A nanobody against a bacterial histidine phosphatase family protein

Let's begin with an aspartate. It sits on a helix of our target, a bacterial histidine phosphatase family protein, presenting a negative charge amid loops and aromatic side chains.

Here is the target: MRSTMAPGGGSHRDACPPRKKRPPPRRRQSVLSVMDLFLIRHGQSQNNALPESQRVEDPGLTEIGHEQAKRLGEWISVLGLTKLVTSPFRRALQTTEPIRRATGLVPEVRTELHEQGGCYRGHTVENTVGRPGLTRAEIEQEFEGFGVADDIDGWWKSKPYEDFATARRRALELLQWTHKQFAETDERVAFVSHGDLMLLFLKHFHAETLDCPCNTSVTTVQIASGGGTQLTDFDRTEHLSPDLVTR

And here is the starting nanobody: QVQLVETGGGLVQAGGSLRLSCAASGRTISSYTMAWFRQAPGTEREFVALINYKGLTLYADSVKGRFVISRDNDKNMAYLQMNSLKSEDTAIYYCGAARSRDLYEARDPDEYAYWGQGTQVTVSS

Structure prediction before any mutation:
């Protein structure tokens, strides 16, 4: 709900003494808050270009991935971010680092932002083996200035492969958490996450089927007071020249 | 629009091998699940193997251990290596591309928006 109020305005040529020009608090109208959520897919990782049989469980960014992340960090100042949240996967942490430097925000590492499937090794669904994921100590050593919860001690804990139904439920829990934390605010929050989780997250409120977004793309979601949730822009890559756009 | 063309079919003796190729054009396949299905005369199209965009694979029980699916996103290709072929493997083999990310749902041929025209594989005894 939006309203406008024109200040009552009389002018007198001779009668008004100087006054402080502070408008009074608005007593009769509400101001609706809108928070902006920016979903950012990590930069190109070494597994993005390899067959599953050659992939490692937690790869870092490629040279292209690092350049993408650097360009994103340079561009990020126009987003006006107030909070930065990242997946515990190395590729997401590496993508977040240039954003941290550009904004001065302390990134919060949250396990809920991890990719569908969890941390695993293997080539077929039946033969996957869960792996621990990075520990708090490993993250703190490589990524100075990140906020890591004490309970990250191998963030995946070698649990089995996470199927899509489970990841869809986790995406809903993340959406609910986002609403609880931010829906009544004007925060501008970035989540650095992964292609499949982002699509599962969006599917809870956006009916159109979407292709996987590009590496370091920015997808914008608005959440209004009262919980209305809307995808407003998908798969933005303005920070990348055409030769740096990868999927 | 994705266009798919299969090659590599033919006549082979039981116990032999063939490699099928699926060439894609129009768009990169990097974000798609790629799959092979097959159809013998008088039957419905049957799932053979799939590989999702992250490279995780799933096989029909009848081909597990004998067939290997792969993809090469740089060449925009998917492949099916078929070893230890049996007469019951005789069929037209189709390459498909789907946006579905759930591996088990992607065994359903209705999940596939794009198909090739097929290539015949005939296994003689």
């Amino acid at each position: 709900m939006r309203s406008t109020m024109a200040p009552g305005g009389g002018s007198h040529r001779d009668a008004c003494p100087p006054r402080k020009k502070r408008p009074p608090p608005r007593r009769r109208q509400s101001v609706l808050s809108v928070m902006d959520l920016f979903l950012i897919r990590h930069g190109q990782s070494q597994n993005n270009a390899l067959p599953e049989s050659q992939r490692v469980e937690d790869p870092g960014l490629t040279e292209i991935g690092h350049e993408q992340a650097k360009r994103l960090g340079e561009w990020i100042s126009v987003l006006g971010l107030t909070k930065l949240v990242t997946s515990p996967f190395r590729r997401a942490l590496q993508t977040t680092e240039p954003i941290r430097r550009a904004t001065g925000l302390v990134p919060e590492v949250r396990t809920e932002l991890h990719e569908q499937g969890g941390c695993y090794r293997g080539h077929t669904v039946e033969n996957t083996v869960g792996r621990p994921g990075l520990t708090r100590a490993e993250i703190e050593q490589e990524f100075e200035g990140f906020g890591v919860a004490d309970d990250i001690d191998g963030w995946w804990k070698s649990k089995p492969y996470e199927d899509f139904a489970t990841a869809r439920r986790r995406a809903l829990e993340l959406l609910q958490w986002t609403h609880k934390q931010f829906a009544e605010t004007d925060e501008r929050v970035a989540f650095v996450s992964h292609g499949d989780l982002m699509l599962l997250f969006l599917k809870h409120f956006h009916a159109e089927t979407l292709d996987c977004p590009c590496n370091t793309s920015v997808t914008t979601v608005q959440i209004a007071s009262g919980g209305g949730t809307q995808l407003t822009d998908f798969d933005r890559t303005e920070h990348l020249s055409p030769d740096l756009v990868t999927r | 629009q994705v266009q798919l063309v299969e090659t590599g079919g033919g006549l082979v003796q039981a116990g032999g091998s063939l490699r099928l190729s699926c060439a894609a054009s129009g768009r990169t396949i990097s974000s798609y699940t790629m799959a092979w299905f097959r159809q013998a005369p008088g039957t419905e199209r049957e799932f053979v193997a799939l590989i999702n965009y992250k490279g995780l694979t799933l096989y029909a029980d009848s081909v597990k251990g004998r067939f290997v699916i792969s993809r090469d996103n740089d060449k925009n290709m998917a492949y099916l290596q078929m070893n230890s072929l049996k007469s019951e493997d005789t069929a037209i083999y189709y390459c498909g591309a789907a946006r579905s990310r759930d591996l088990y749902e992607a065994r359903d041929p209705d999940e596939y928006a794009y198909w090739g025209q097929g290539t015949q594989v005939t296994v003689s005894s």

Numbering is sequential along each chain, with no antibody scheme. All the structures and binding outcomes you will see are computed, not measured.

Our aspartate is the target's Asp196, and the binder meets it with Tyr53 and Lys54 from CDR2 and Arg101 from CDR3. Nearby, the binder's Leu56 rests on the target loop running from His123 to Val125. In each round, a script edits the best design so far, the parent sequence, and we compare the two.

Round 1. Y53W, G55A, L56G and L58I, all in CDR2, are together predicted to bind worse. The variant has no reliable pose, so we reason from the parent. Tryptophan lacks the hydroxyl that Tyr53 can offer the target's Asp196, and glycine removes Leu56's packing side chain. Either might matter, but the edits cannot be separated.

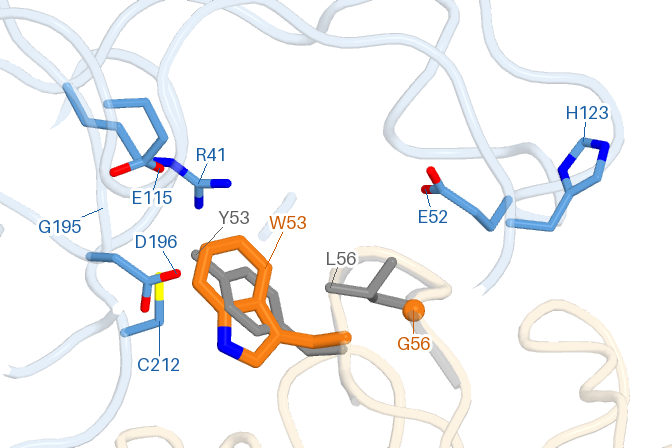
L56G and Y53W, overlaid on the parent's pose near target His123 and Asp196, with old side chains gray, new ones orange and target residues blue. Each close-up shows one of several predicted models, with close polar atoms joined by dashes; the description keeps to bonds found in a majority of the models.

Round 2. With S30Y, L56Y, T57A and L103K, the design ranks lower, and its placement is again uncertain. Alanine cannot make Thr57's side-chain hydrogen bond to the target's His123 backbone. The target's Val125, previously against two leucines, would face a bulky tyrosine and a charged lysine, perhaps a poor match.

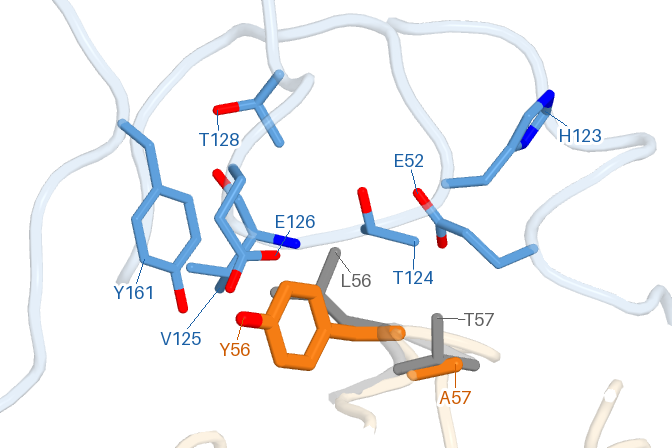
L56Y and T57A, overlaid on the parent's pose beside target His123, Thr124 and Val125.

Round 3. The combination L56I, Y59R, R99I and Y104W is predicted to be deleterious. No dependable pose emerges. Isoleucine at 99 cannot keep the salt bridge to the target's Asp211, while the edits at 56 and 104 reshape side chains that packed on its Val125.

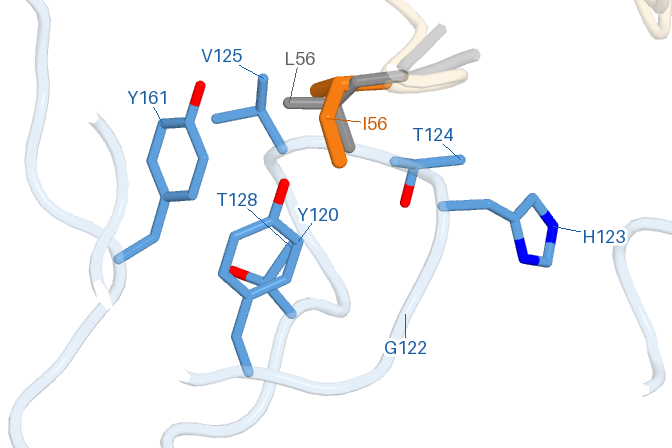
L56I beside target His123, Val125 and Tyr161.

Round 4. K54L, on its own, is predicted to bind worse. Lys54 packs against the target's Glu115, hydrogen-bonds to the Gln116 backbone and forms a salt bridge with Asp196. The variant cannot be placed with confidence, but leucine offers neither charge nor a side-chain donor, a likely handicap in this acidic spot.

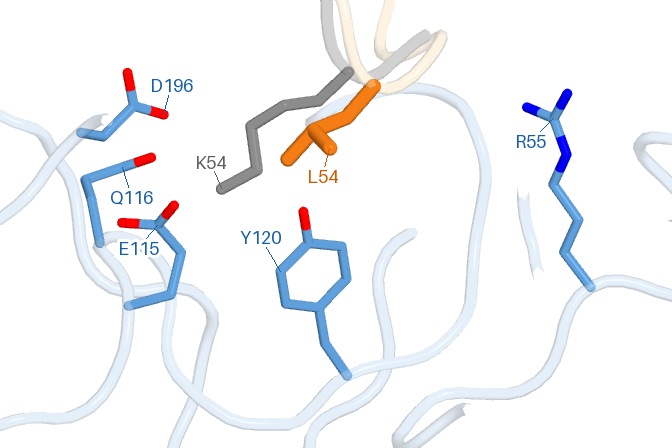
K54L among target Glu115, Gln116 and Asp196.

Round 5. K54R ranks far higher. Arginine keeps the Asp196 salt bridge and the bonds to the target's Arg55 and Gln116 backbone, and adds a hydrogen bond to the Gln116 side chain. Its broad guanidinium group probably serves more partners at once than lysine's amine can. The binder's Leu58 also settles against target Val125. We carry this edit forward.

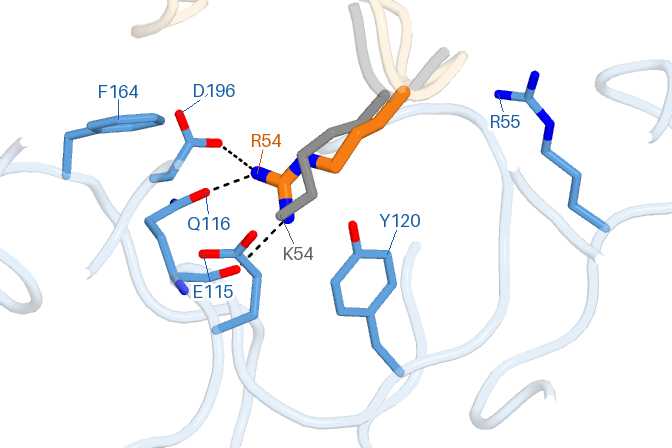
K54R among target Arg55, Gln116 and Asp196.

Round 6. For L56V, L58K, D102L and E105D together, predicted binding is much worse. We have no trustworthy pose. Valine shortens a side chain that reached the target's Tyr120, His123 and Tyr161, lysine brings charge beside its Val125, and the binder loses Asp102, which lay against its Phe164.

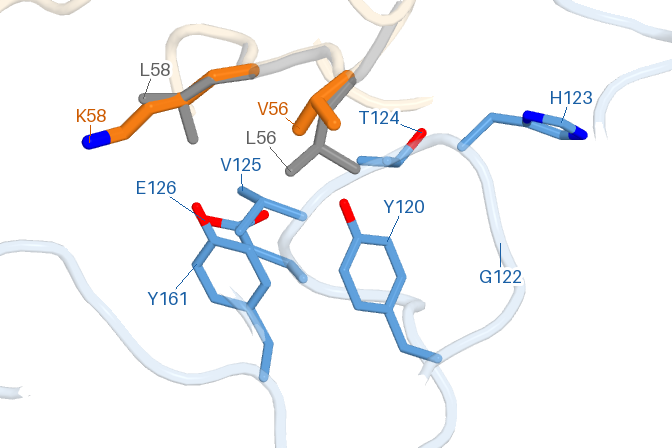
L56V and L58K, overlaid on the parent's pose near target His123, Val125 and Tyr161.

Round 7. Y53I with L103P is predicted to be beneficial. Isoleucine gives up the hydrogen bond to the target's Asp196 and packs on Cys212 instead. In CDR3, where leucine only grazed the target, proline sits against Val125 and Phe164, and its ring may also steady the loop. The binder's Arg54 gains contacts with target Glu115 and Tyr120. The credit belongs to the pair, and both join the parent sequence.

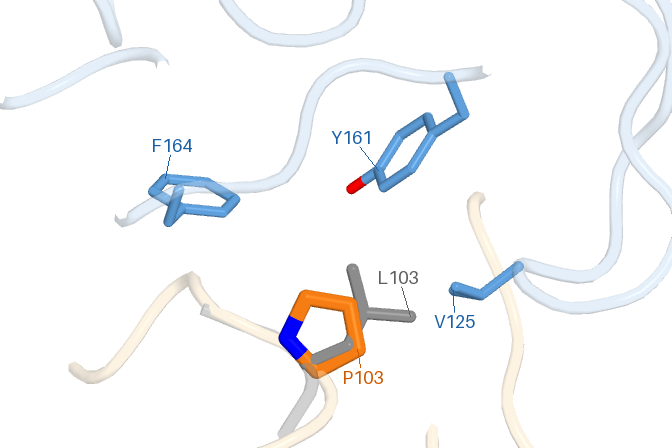
L103P beside target Val125, Tyr161 and Phe164.

Round 8. L56K and A98V rank far lower. Lysine keeps much of leucine's packing and even hydrogen-bonds to the target's Gly122 backbone, so lost contacts hardly explain this. Burying a charge among the target's Tyr120, Val125 and Tyr161 may be costly. Alternatively, Val98, which makes no lasting target contact, may disturb CDR3.

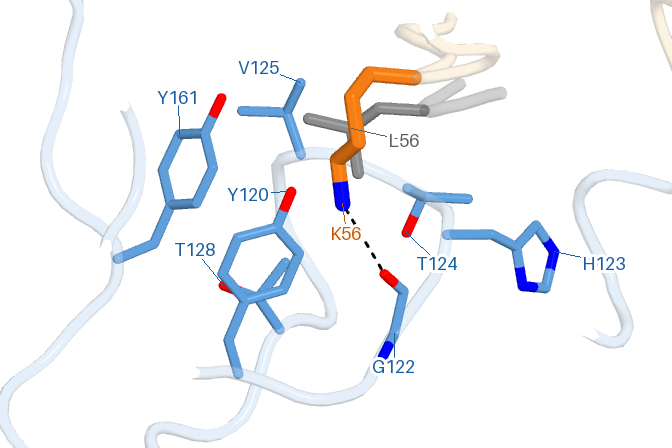
L56K among target Tyr120, Gly122, Val125 and Tyr161.

Round 9. N52L plus A113D is predicted to be neutral. Neither position engages the target steadily in the parent, and the new leucine merely brushes the target's Tyr161, which fits so little change. The parent sequence stays.

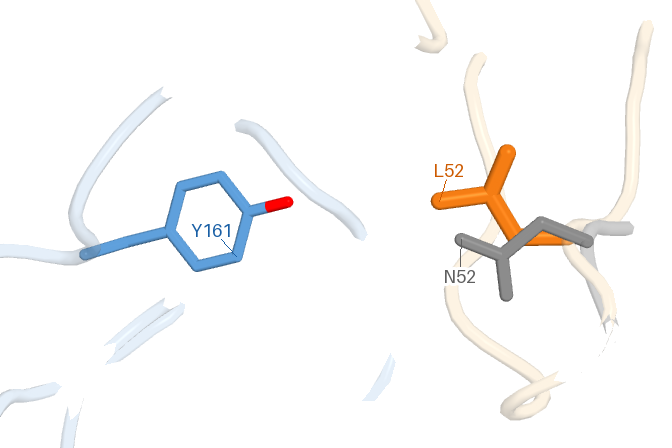
N52L near target Tyr161.

Round 10. A single edit, D102S, is predicted to bind far worse. Serine still touches the target's Phe164, as aspartate did. Elsewhere, though, the binder's Arg101 loses its packing on target Leu199 and Cys212, and its Arg54 loses the bond to Tyr120. Perhaps the carboxylate helps organize the binder's own loops.

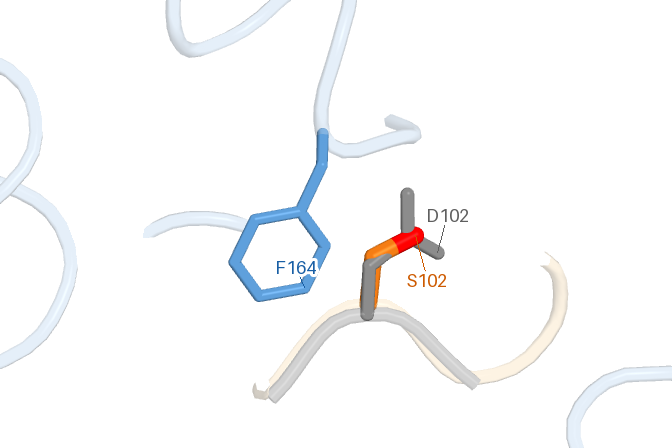
D102S next to target Phe164.

Round 11. S31D, I53Y, A98G and P103L leave the ranking about level. Two of these undo round 7: Tyr53 regains the target's Asp196, while Leu103 keeps Val125 but lets go of Phe164. In CDR1, Asp31 adds a salt bridge to target Arg247. Gains and losses may cancel, and we keep the parent.

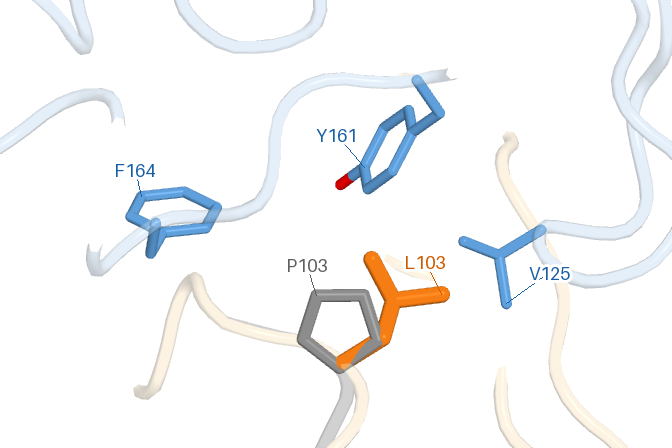
P103L beside target Val125, Tyr161 and Phe164.

Round 12. The pair S30D and D102W is predicted to be strongly deleterious, and yields no convincing pose. Ser30 was only at the fringe of the interface. Given round 10, we might suspect the loss of Asp102, though this pairing does not isolate it.

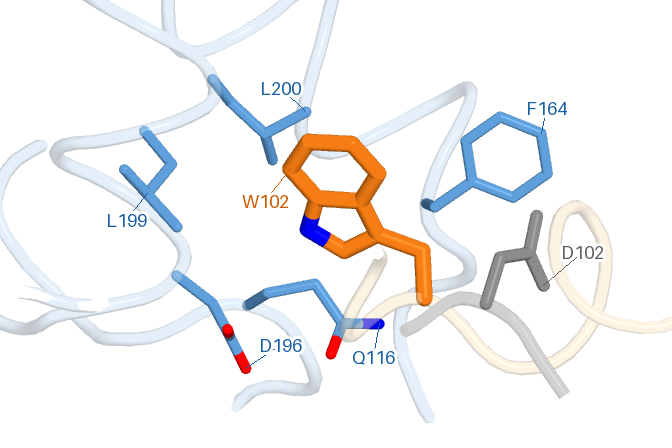
D102W near target Phe164, Asp196 and Leu199.

Round 13. S31T, N52L, T57I and L58M together are predicted to bind better. Isoleucine at 57 retains the main-chain hydrogen bonds with the target's His123 and Val125, and trades threonine's side-chain bonds for packing on Thr124. Position 58 shifts from the target's Glu126 to Val125, a more natural partner for a nonpolar side chain. The binder's Ile51 and Tyr59 gain packing too, while Thr31 and Leu52 make no steady contact. A closer fit along this loop may explain the gain, and all four edits go forward.

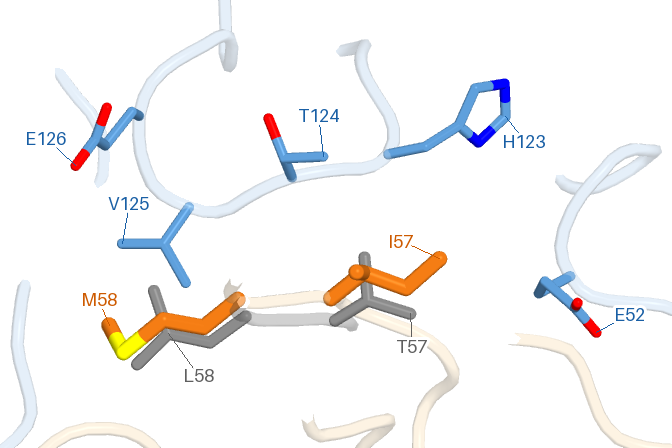
T57I and L58M along target His123, Thr124, Val125 and Glu126.

Round 14. D102Y alone ranks much lower. You might expect an aromatic ring to suit the target's Phe164, and tyrosine does pack there, as aspartate did. The contacts leave the drop unexplained. With both small serine and large tyrosine faring poorly, the carboxylate itself seems to matter.

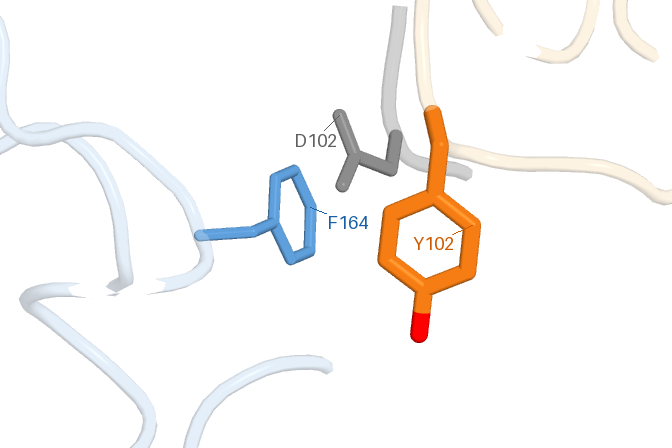
D102Y next to target Phe164.

Round 15. When L56T comes with D102G, the design is predicted to bind far worse. Its pose is unresolved. Threonine is shorter and more polar than the leucine lying against the target's Val125 and Tyr161, and glycine again removes the binder's carboxylate at 102. Either could be responsible.

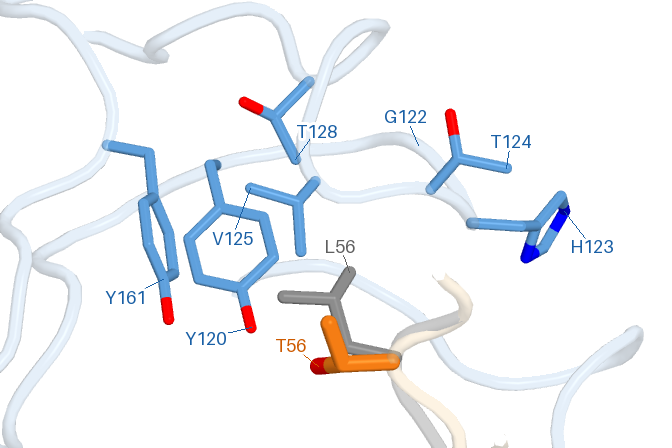
L56T, overlaid on the parent's pose near target His123, Val125 and Tyr161.

Round 16. G55D and Y59S rank lower. Serine gives up Tyr59's packing on the target's Thr124. Aspartate makes only glancing contact, but the neighboring Arg54 loses its backbone hydrogen bond to target Arg55, and the binder's Ile51 comes away from target Glu52. Replacing a flexible glycine may distort this stretch of CDR2.

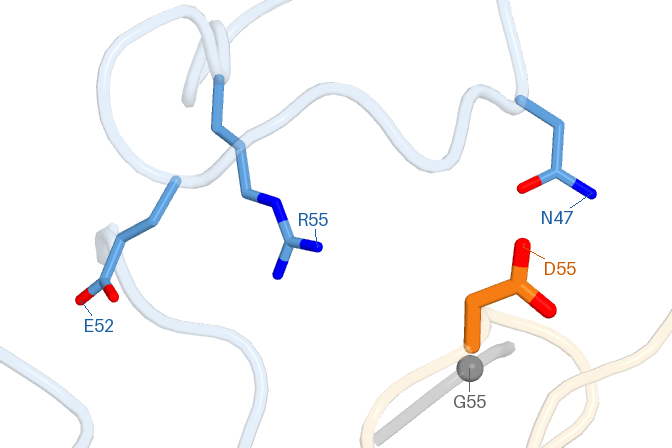
G55D near target Asn47, Glu52 and Arg55.

The best design, then, comes from round 13 and carries S31T, N52L, Y53I, K54R, T57I, L58M and L103P. It ranks far above the start, with a confidently predicted interface.

Here is its sequence: QVQLVETGGGLVQAGGSLRLSCAASGRTISTYTMAWFRQAPGTEREFVALILIRGLIMYADSVKGRFVISRDNDKNMAYLQMNSLKSEDTAIYYCGAARSRDPYEARDPDEYAYWGQGTQVTVSS

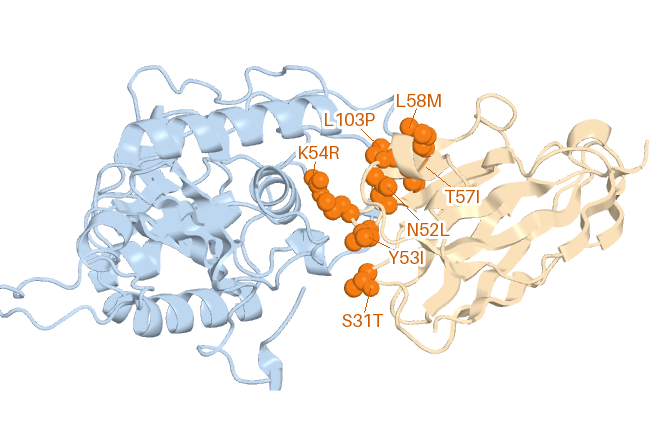
The whole final complex, with the target pale blue, the binder pale orange and the side chains that differ from the start as orange spheres.

So what does this target want? The predictions favor positive charge at its Asp196, supplied by the binder's Arg101 and by position 54, where arginine outranks lysine and leucine falls behind. At the edges, the binder's Arg99 and Lys64 pair with target Asp211 and Glu126.

Along the target's His123 to Val125 loop, they favor main-chain pairing at binder position 57 and nonpolar packing from Leu56, Ile57, Met58 and Tyr59, with Pro103 and Tyr104 also meeting Val125. Most of that evidence comes from grouped edits. Every variant replacing Leu56 ranks lower, for example, but none changes it alone.

Finally, the predictions favor keeping the binder's Asp102 beside target Phe164, however modest its contacts look. Avoid replacing it, avoid losing the charge at 54, and be wary of putting charged side chains against the target's Val125.